# Recognizing Mediator subunit 31 with a helical minibinder

A tyrosine stands apart in this binding site: it lies in a loop, while the residues around it belong to helices. The target is Mediator of RNA polymerase II transcription subunit 31 from Mucorales, and the binder is a 72-residue miniprotein. All structures and binding effects here are computed predictions, not laboratory measurements.

Target sequence: MTTNGDQEKNRFQIELEFIQCLSNPWYLNNLAQQQYFKDPEFINYLEYLTYWKDPEYAKFVMYPHALYFLDLLQYPQFRDYISTSENTQEVHRMQYYHWMYLRNPPRPSEDPAAAPASAQQEQQPSATSSSSAPTS

Starting binder: SYLRRLERILEMFEKLDPSIEESKKIIRLLIKIFWLMIRADDNGDDDDDDEEEIEEYFDEVMYILERIERRQ

The binder's first helix meets that tyrosine, Y75, and nearby Q77. Its second helix runs along a largely aromatic target surface that includes Y81, F78, Y68, H65 and H98. Below, residues numbered up to 61 are the binder's, and those from 64 upward are the target's. Each candidate is made from the current lead, the best design so far, and compared with it.

## I27→V, I38→L, N43→P and E52→Q

In the second helix, I27 rests on the target's F78 and Y81, and I38 on P64, H65 and Y68. N43 and E52 have no steady partners. Following these substitutions, the target is predicted to be bound far worse than by the starting design. No reliable pose emerges. Reshaping both isoleucines may spoil the fit, though proline could also distort the helix.

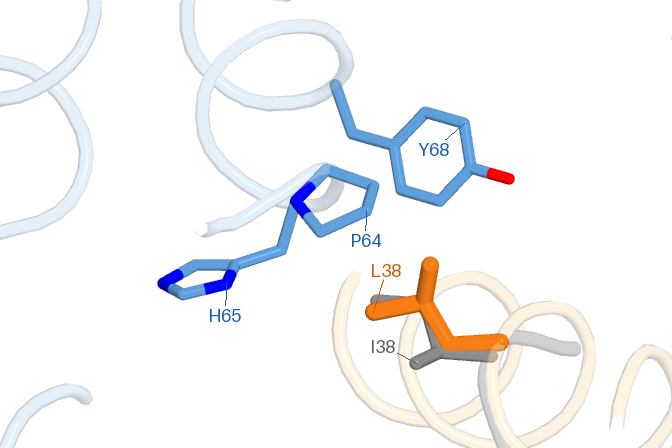
I38→L beside target P64, H65 and Y68, with the old side chain gray, the new one orange and target residues blue. Each close-up shows one of several predicted models, with close polar atoms joined by dashes; only those that persist from model to model count as bonds in the text.

## K24→Q, W35→Q, D46→T and E52→L

K24 lies against target Y81, and W35, midway along the second helix, against H65, Q95 and H98. D46 and E52 make no lasting contact. With these substitutions, the binder is expected to bind less tightly. The pose shifts, and Q24 keeps Y81, but Q35 reaches only M94 and H98. A small polar amide is probably a poor replacement for a broad ring.

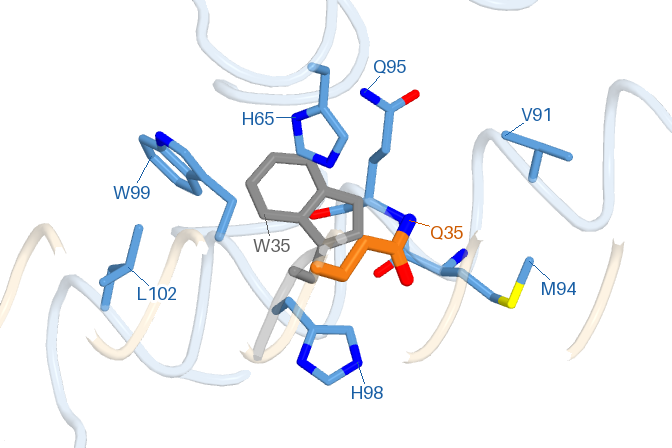
W35→Q among target H65, M94, Q95 and H98.

## E14→F, I27→T, I38→L and D46→E

E14, in the first helix, leans on target Y75. I27 covers F78 and Y81, I38 covers P64, H65 and Y68, and loop residue D46 is unengaged. Once the binder is altered, its predicted grip is greatly loosened. No trustworthy pose is found. The isoleucines are again suspects, and threonine would bring a hydroxyl to a site that seems to suit hydrocarbon.

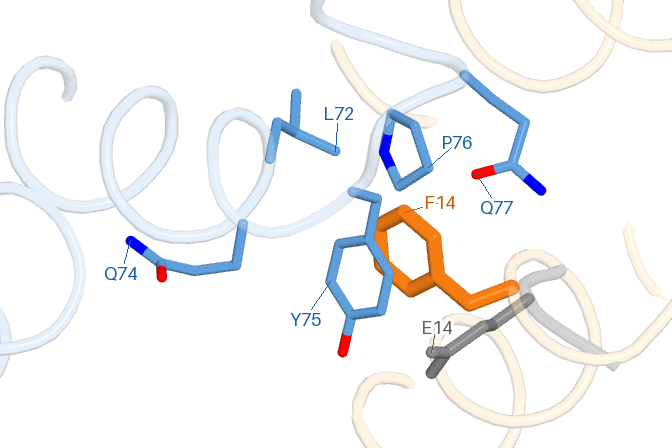
E14→F near target Y75 and Q77, with the variant laid onto the earlier design's pose.

## E11→D, I20→K, F34→Y and V61→A

Of these residues, only F34 in the second helix steadily touches the target, at Y68 and L72. In predicted binding, the variant is improved. The pose shifts, and Y34 keeps that packing while hydrogen-bonding to target D71. A hydroxyl suits a neighboring carboxylate, although the other substitutions may share the credit. All four are carried forward.

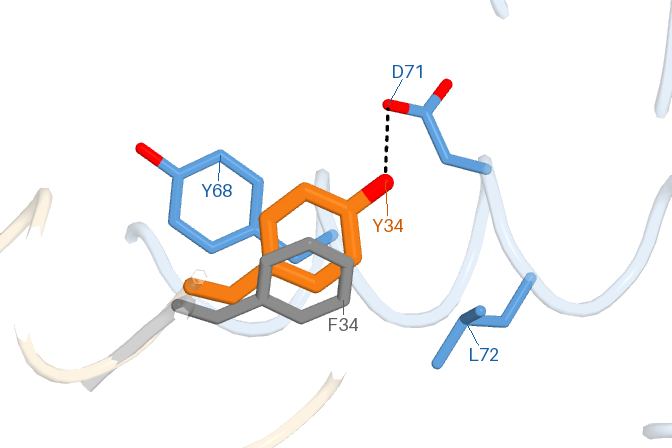
F34→Y with target Y68, D71 and L72.

## L16→H, I27→L, I38→F and D42→K

Loop residue L16 grazes target Q77, and D42 meets L102. I27 sits on F78 and Y81, and I38 on P64, H65 and Y68. As a result of the substitutions, predicted affinity decreases sharply. L27 and K42 keep their partners, but H16 disengages, and F38 trades H65 and Y68 for L102. F13 also loses a backbone hydrogen bond to Q77, and L30 leaves L72. Phenylalanine may be too bulky for the isoleucine's niche.

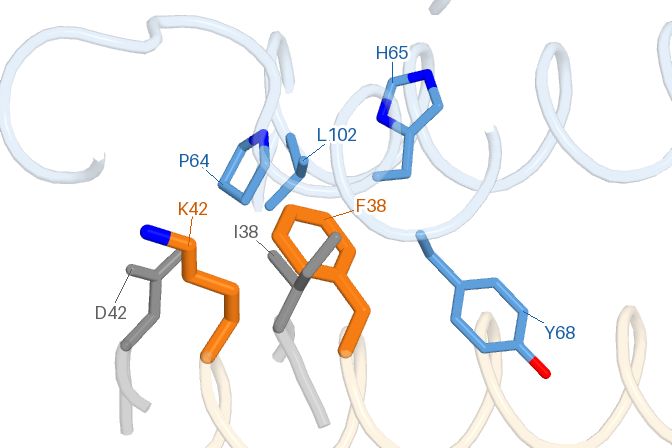
I38→F and D42→K near target P64, H65, Y68 and L102.

## L10→F and N43→Y

L10 presses on target Y75 from the first helix, while N43, late in the second, has no regular partner. Following the substitutions, the target should be bound about as well as by the current lead, according to the prediction. F10 adds L72, and Y43 lies against Y101 and L102, hydrogen-bonding to the Y101 backbone. These additions bring no evident benefit, and the lead stays.

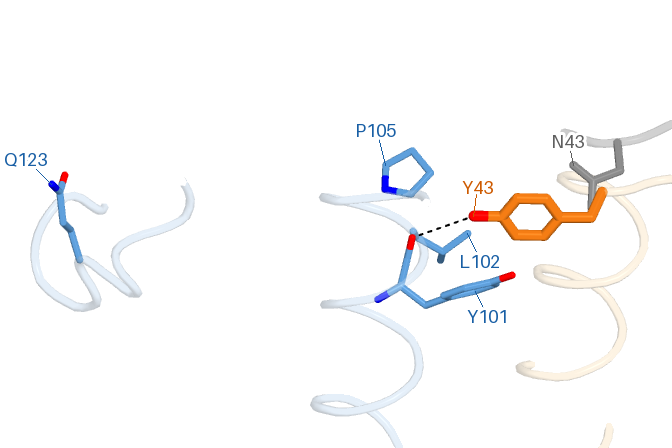
N43→Y beside target Y101 and L102.

## L10→V, R28→A, Y34→I and D42→L

L10 touches target Y75, R28 brushes Y81, E90 and M94, and D42 meets L102. Y34 rests on Y68 and L72 and bonds to D71. With these substitutions, the binder is expected to bind much less tightly. It has no dependable pose. Shortening side chains in both helices may strip away too much packing at once.

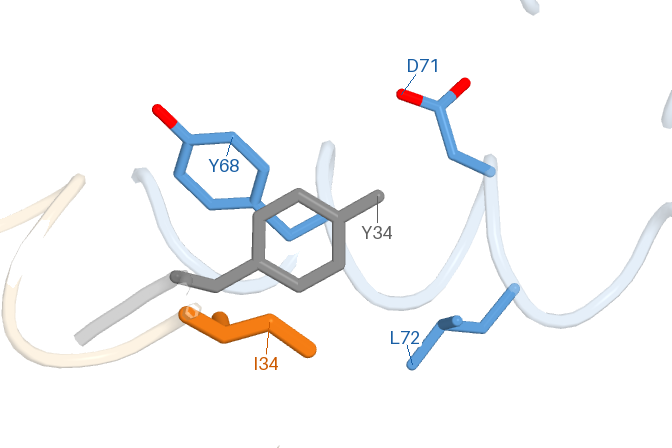
Y34→I near target Y68, D71 and L72.

## Y34→W and R39→E

Y34 engages target Y68, L72 and D71, while R39 only skims Y101 and L102. The two substitutions leave the binder's modelled grip much looser. W34 retains only Y68, E39 lies against H98, and F13 leaves Y75. The larger indole may fit poorly here, though the charge reversal could also contribute.

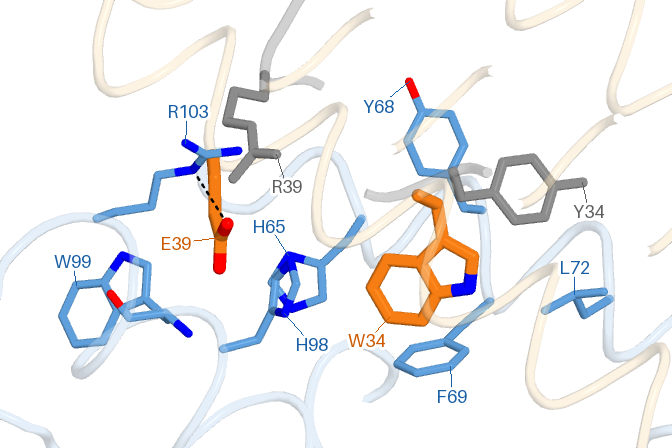
Y34→W and R39→E near target Y68, L72 and H98.

## L16→S and K24→V

L16 lightly touches target Q77, and K24 lies on Y81. In computed binding, this variant is impaired. V24 still meets Y81, but S16 has no steady partner. Although S23 gains Q77 and R28 gains Y81, F13 loses its backbone bond to Q77 and I31 loses V91. The substitutions may unsettle the loop between the helices.

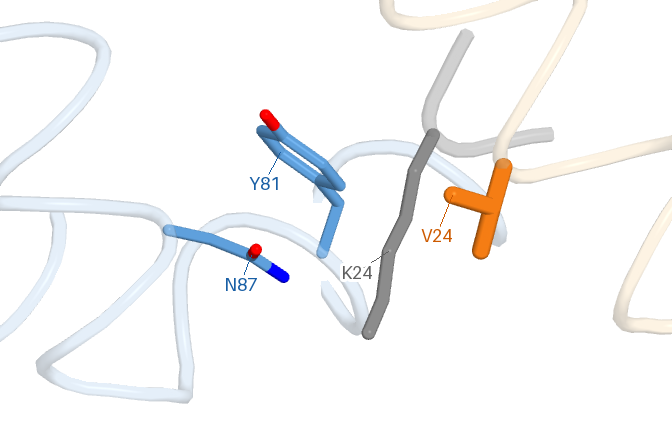
K24→V near target Y81 and N87.

## W35→F and R39→A

W35 now contacts target H65, Q95, H98 and W99, and R39 just reaches Y101 and L102. After these substitutions, predicted affinity roughly holds. F35 keeps all those partners but W99, and A39 lies against L102. A single ring appears sufficient at position 35, but the lead is unchanged.

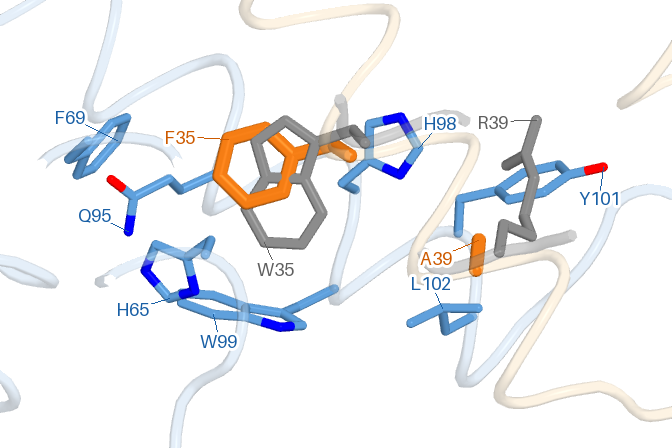
W35→F and R39→A near target H65, Q95, H98 and L102.

## F13→Y, E14→F, Y34→W and N43→H

F13 rests on target Y75 and Q77, with a backbone bond to Q77, and E14 also touches Y75. Y34 engages Y68, L72 and D71, while N43 is free. Following the substitutions, the target is predicted to be bound far worse than by the current lead. The pose cannot be resolved with confidence. Larger side chains may crowd both the loop tyrosine and the Y68 patch.

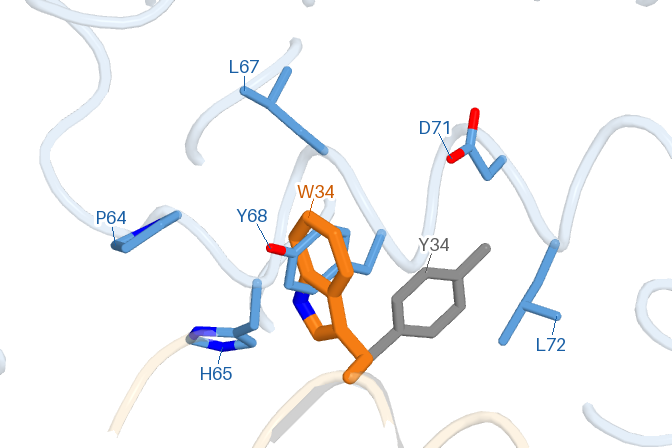
Y34→W near target Y68, D71 and L72, with the variant laid onto the earlier design's pose.

## W35→F and D50→I

W35 lies among target H65, Q95, H98 and W99, whereas D50, in the third helix, has no steady target contact. With these substitutions, the binder is expected to bind more tightly. F35 keeps H65, Q95 and H98, R39 settles on Y101, and I50 remains unengaged. Since W35→F brought no gain alongside R39→A, the benefit may depend on keeping the arginine or on removing a charge from an acidic stretch. Both substitutions are carried forward.

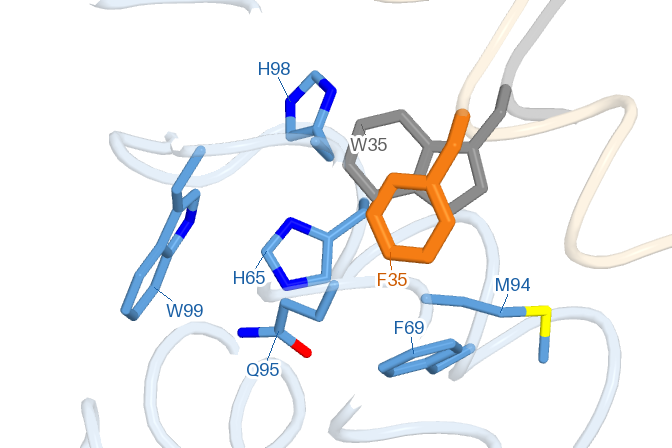
W35→F among target H65, F69, Q95 and H98.

## E14→D and K24→R

E14 touches target Y75 and makes a backbone bond to Q77, and K24 rests on Y81. The binder is altered at both positions, and its predicted grip is kept much as it was. D14 and R24 reproduce those contacts, plausibly because each preserves the charge and broad character of its predecessor. Neither is adopted.

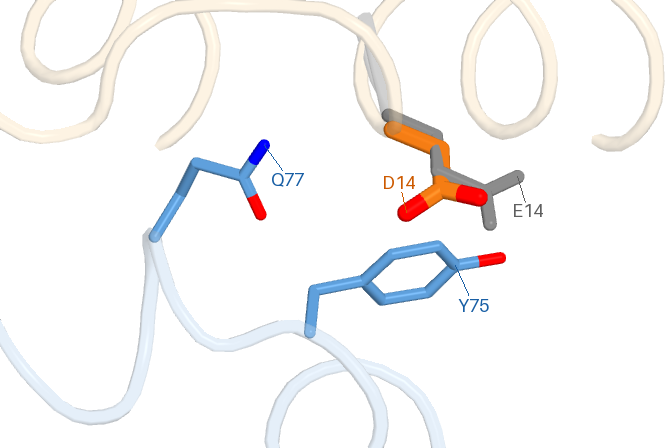
E14→D beside target Y75 and Q77.

## R28→E, Y34→L, M37→I and R39→A

Along the second helix, R28 meets target E90, Y34 covers Y68 and L72, M37 grazes Y68, and R39 touches Y101. In predicted binding, the variant is essentially unchanged. E28 hydrogen-bonds to Y81 and touches M94, L34 covers H65 and Y68, I37 disengages, and A39 meets L102. The backbone bonds from F13, E14 and L16 to Q77 vanish, perhaps offset by a K20 salt bridge to D80 and a K24 hydrogen bond to N87. The current lead stands.

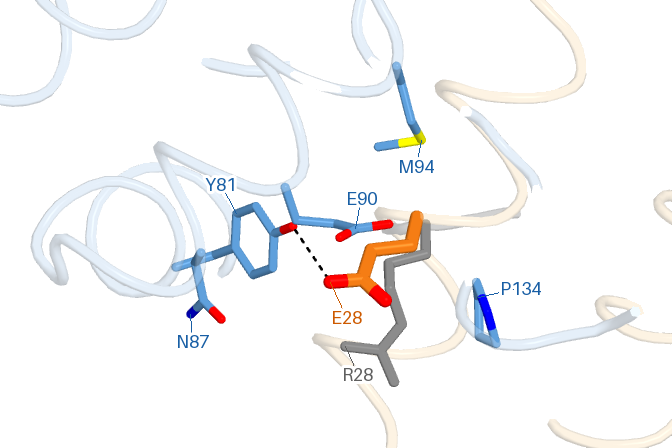
R28→E near target Y81, E90 and M94.

## F13→Y and D42→Q

F13 lies against target Y75 and Q77 and bonds to Q77 through the backbone, while D42 touches L102. As a result of the substitutions, computed affinity falls steeply. Q42 keeps L102, but Y13 retains only its packing on Q77. E14 and L16 lose their bonds to Q77, and P18 leaves it, though R28 gains a salt bridge to E90. The added hydroxyl may be awkward here, but D42→Q cannot be excluded.

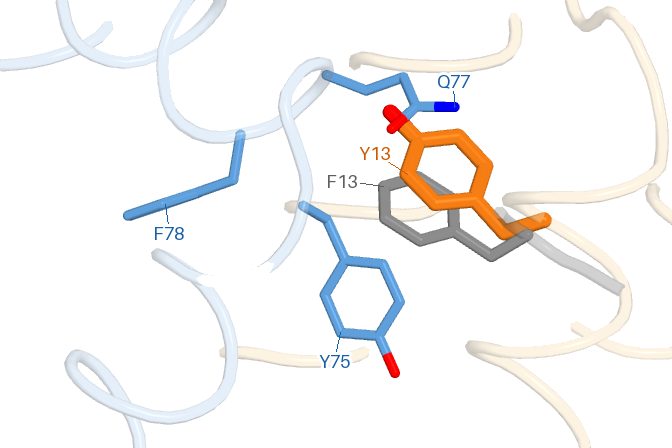
F13→Y beside target Y75, Q77 and F78.

## L10→V, E14→R, K24→E and F35→Y

L10 and E14 flank target Y75, with E14 also backbone-bonded to Q77. K24 touches Y81, and F35 touches H65, Q95 and H98. Following these substitutions, the target is expected to be bound far worse than by the current lead. V10 and E24 keep their partners, R14 hydrogen-bonds to Y75, and Y35 adds M94 and a bond to Q95. Yet F13 leaves Y75, and the backbone bonds to Q77 disappear. These losses, or the two charge reversals, may outweigh the new bonds.

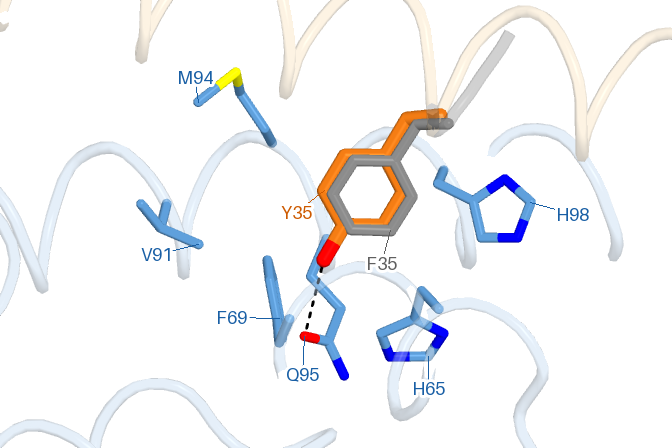
F35→Y among target H65, M94, Q95 and H98.

## L3→E and K25→Q

Neither L3 in the first helix nor K25 in the second steadily touches the target. With these substitutions, the binder is predicted to bind more tightly. E3 and Q25 are likewise unengaged, and P18 loses contact with target D80, so the contacts do not explain the gain. Both substitutions are carried forward.

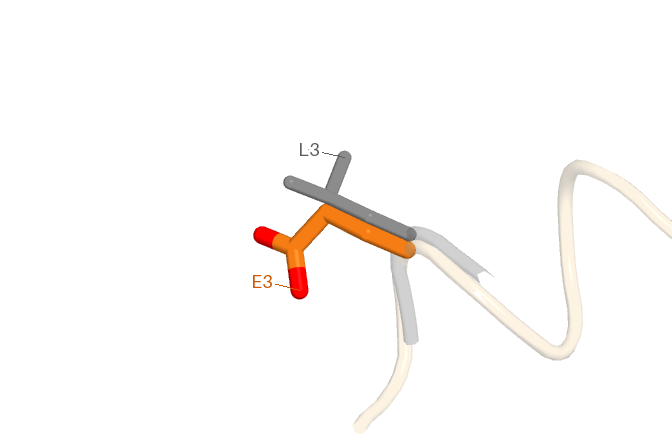
L3→E, with no target residue close enough to be drawn.

## L10→V, E14→L, P18→E and F35→K

L10 and E14 touch target Y75, E14 bonds to Q77, and loop residue P18 rests on Q77. F35 sits among H65, F69, Q95 and H98. Altered in this way, the binder has a much looser predicted grip. V10 and L14 keep Y75, but F13 leaves it, L14 and L16 lack bonds to Q77, and E18 only grazes that residue. K35 bonds to the M94 backbone and keeps H98 but abandons H65, F69 and Q95. A flexible, charged chain probably cannot replace the ring, and the looser hold around Q77 may add to the cost.

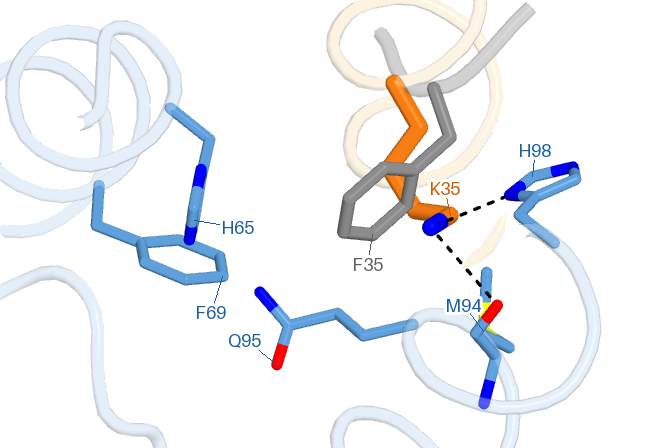
F35→K near target H65, F69, M94 and H98.

## F13→Y and E14→D

Both residues touch target Y75 and make backbone bonds to Q77, on which F13 also rests. In modelled binding, the variant is impaired. Those contacts survive, and Y13 even adds a hydrogen bond to the F78 backbone, so they offer no explanation. Because E14→D was tolerated alongside K24→R, the tyrosine is the likelier cause, perhaps through the cost of taking its hydroxyl out of water.

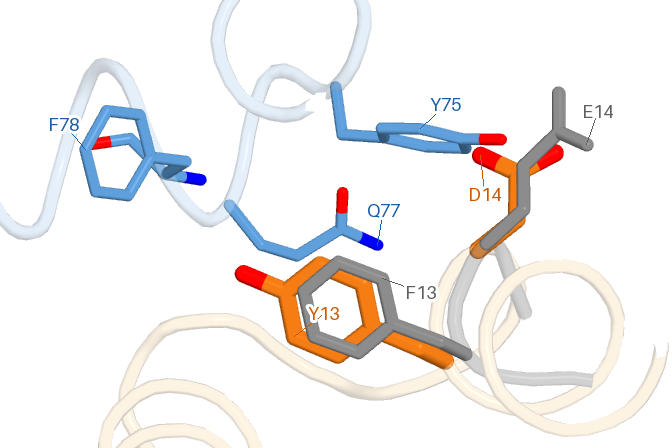
F13→Y and E14→D beside target Y75, Q77 and F78.

## What the target asks of a binder

The best design carries L3→E, E11→D, I20→K, K25→Q, F34→Y, W35→F, D50→I and V61→A. It is predicted to bind far better than the starting design, with a confidently modelled interface.

Final binder: SYERRLERILDMFEKLDPSKEESKQIIRLLIKIYFLMIRADDNGDDDDDIEEEIEEYFDEAMYILERIERRQ

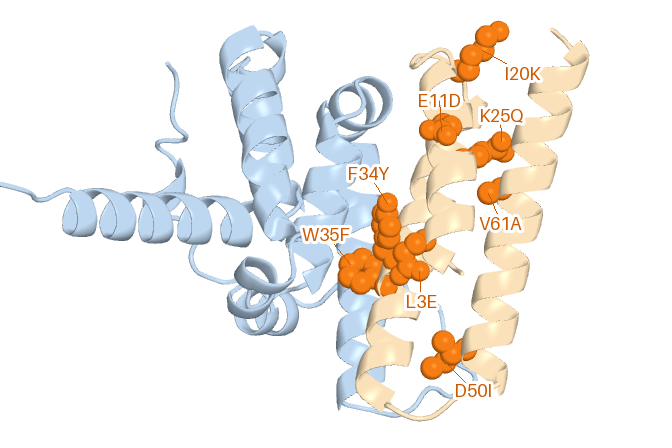
The whole final complex, with the target pale blue, the binder pale orange and side chains that differ from the start as orange spheres.

Substitutions always came in groups, so each preference is an inference. Around target Y75 and Q77, the predictions favor leucine or phenylalanine at binder position 10, phenylalanine at 13 and an acidic residue at 14. Backbone bonds from 13, 14 and 16 to Q77 appear worth preserving, although other polar contacts may compensate for them.

Along the second helix, they favor lysine or arginine at 24 against target Y81, and isoleucine at 27 against F78 and Y81 and at 38 against P64, H65 and Y68. The two isoleucines were only ever replaced together. I31, never varied, covers V91 and M94. Position 34 suits tyrosine over Y68 and L72, with leucine tolerated in one combination. Position 35 suits an aromatic side chain without a hydroxyl, with phenylalanine lying among H65, F69, Q95 and H98 in the best design.

The predictions discourage valine at 10, tyrosine at 13, tryptophan at 34, glutamine or lysine at 35, and replacement of D42, all of which appear only in weaker candidates. Extra hydrogen bonds do not guarantee better predicted binding, and positions away from the interface deserve attention, since they alone account for one of the computed gains.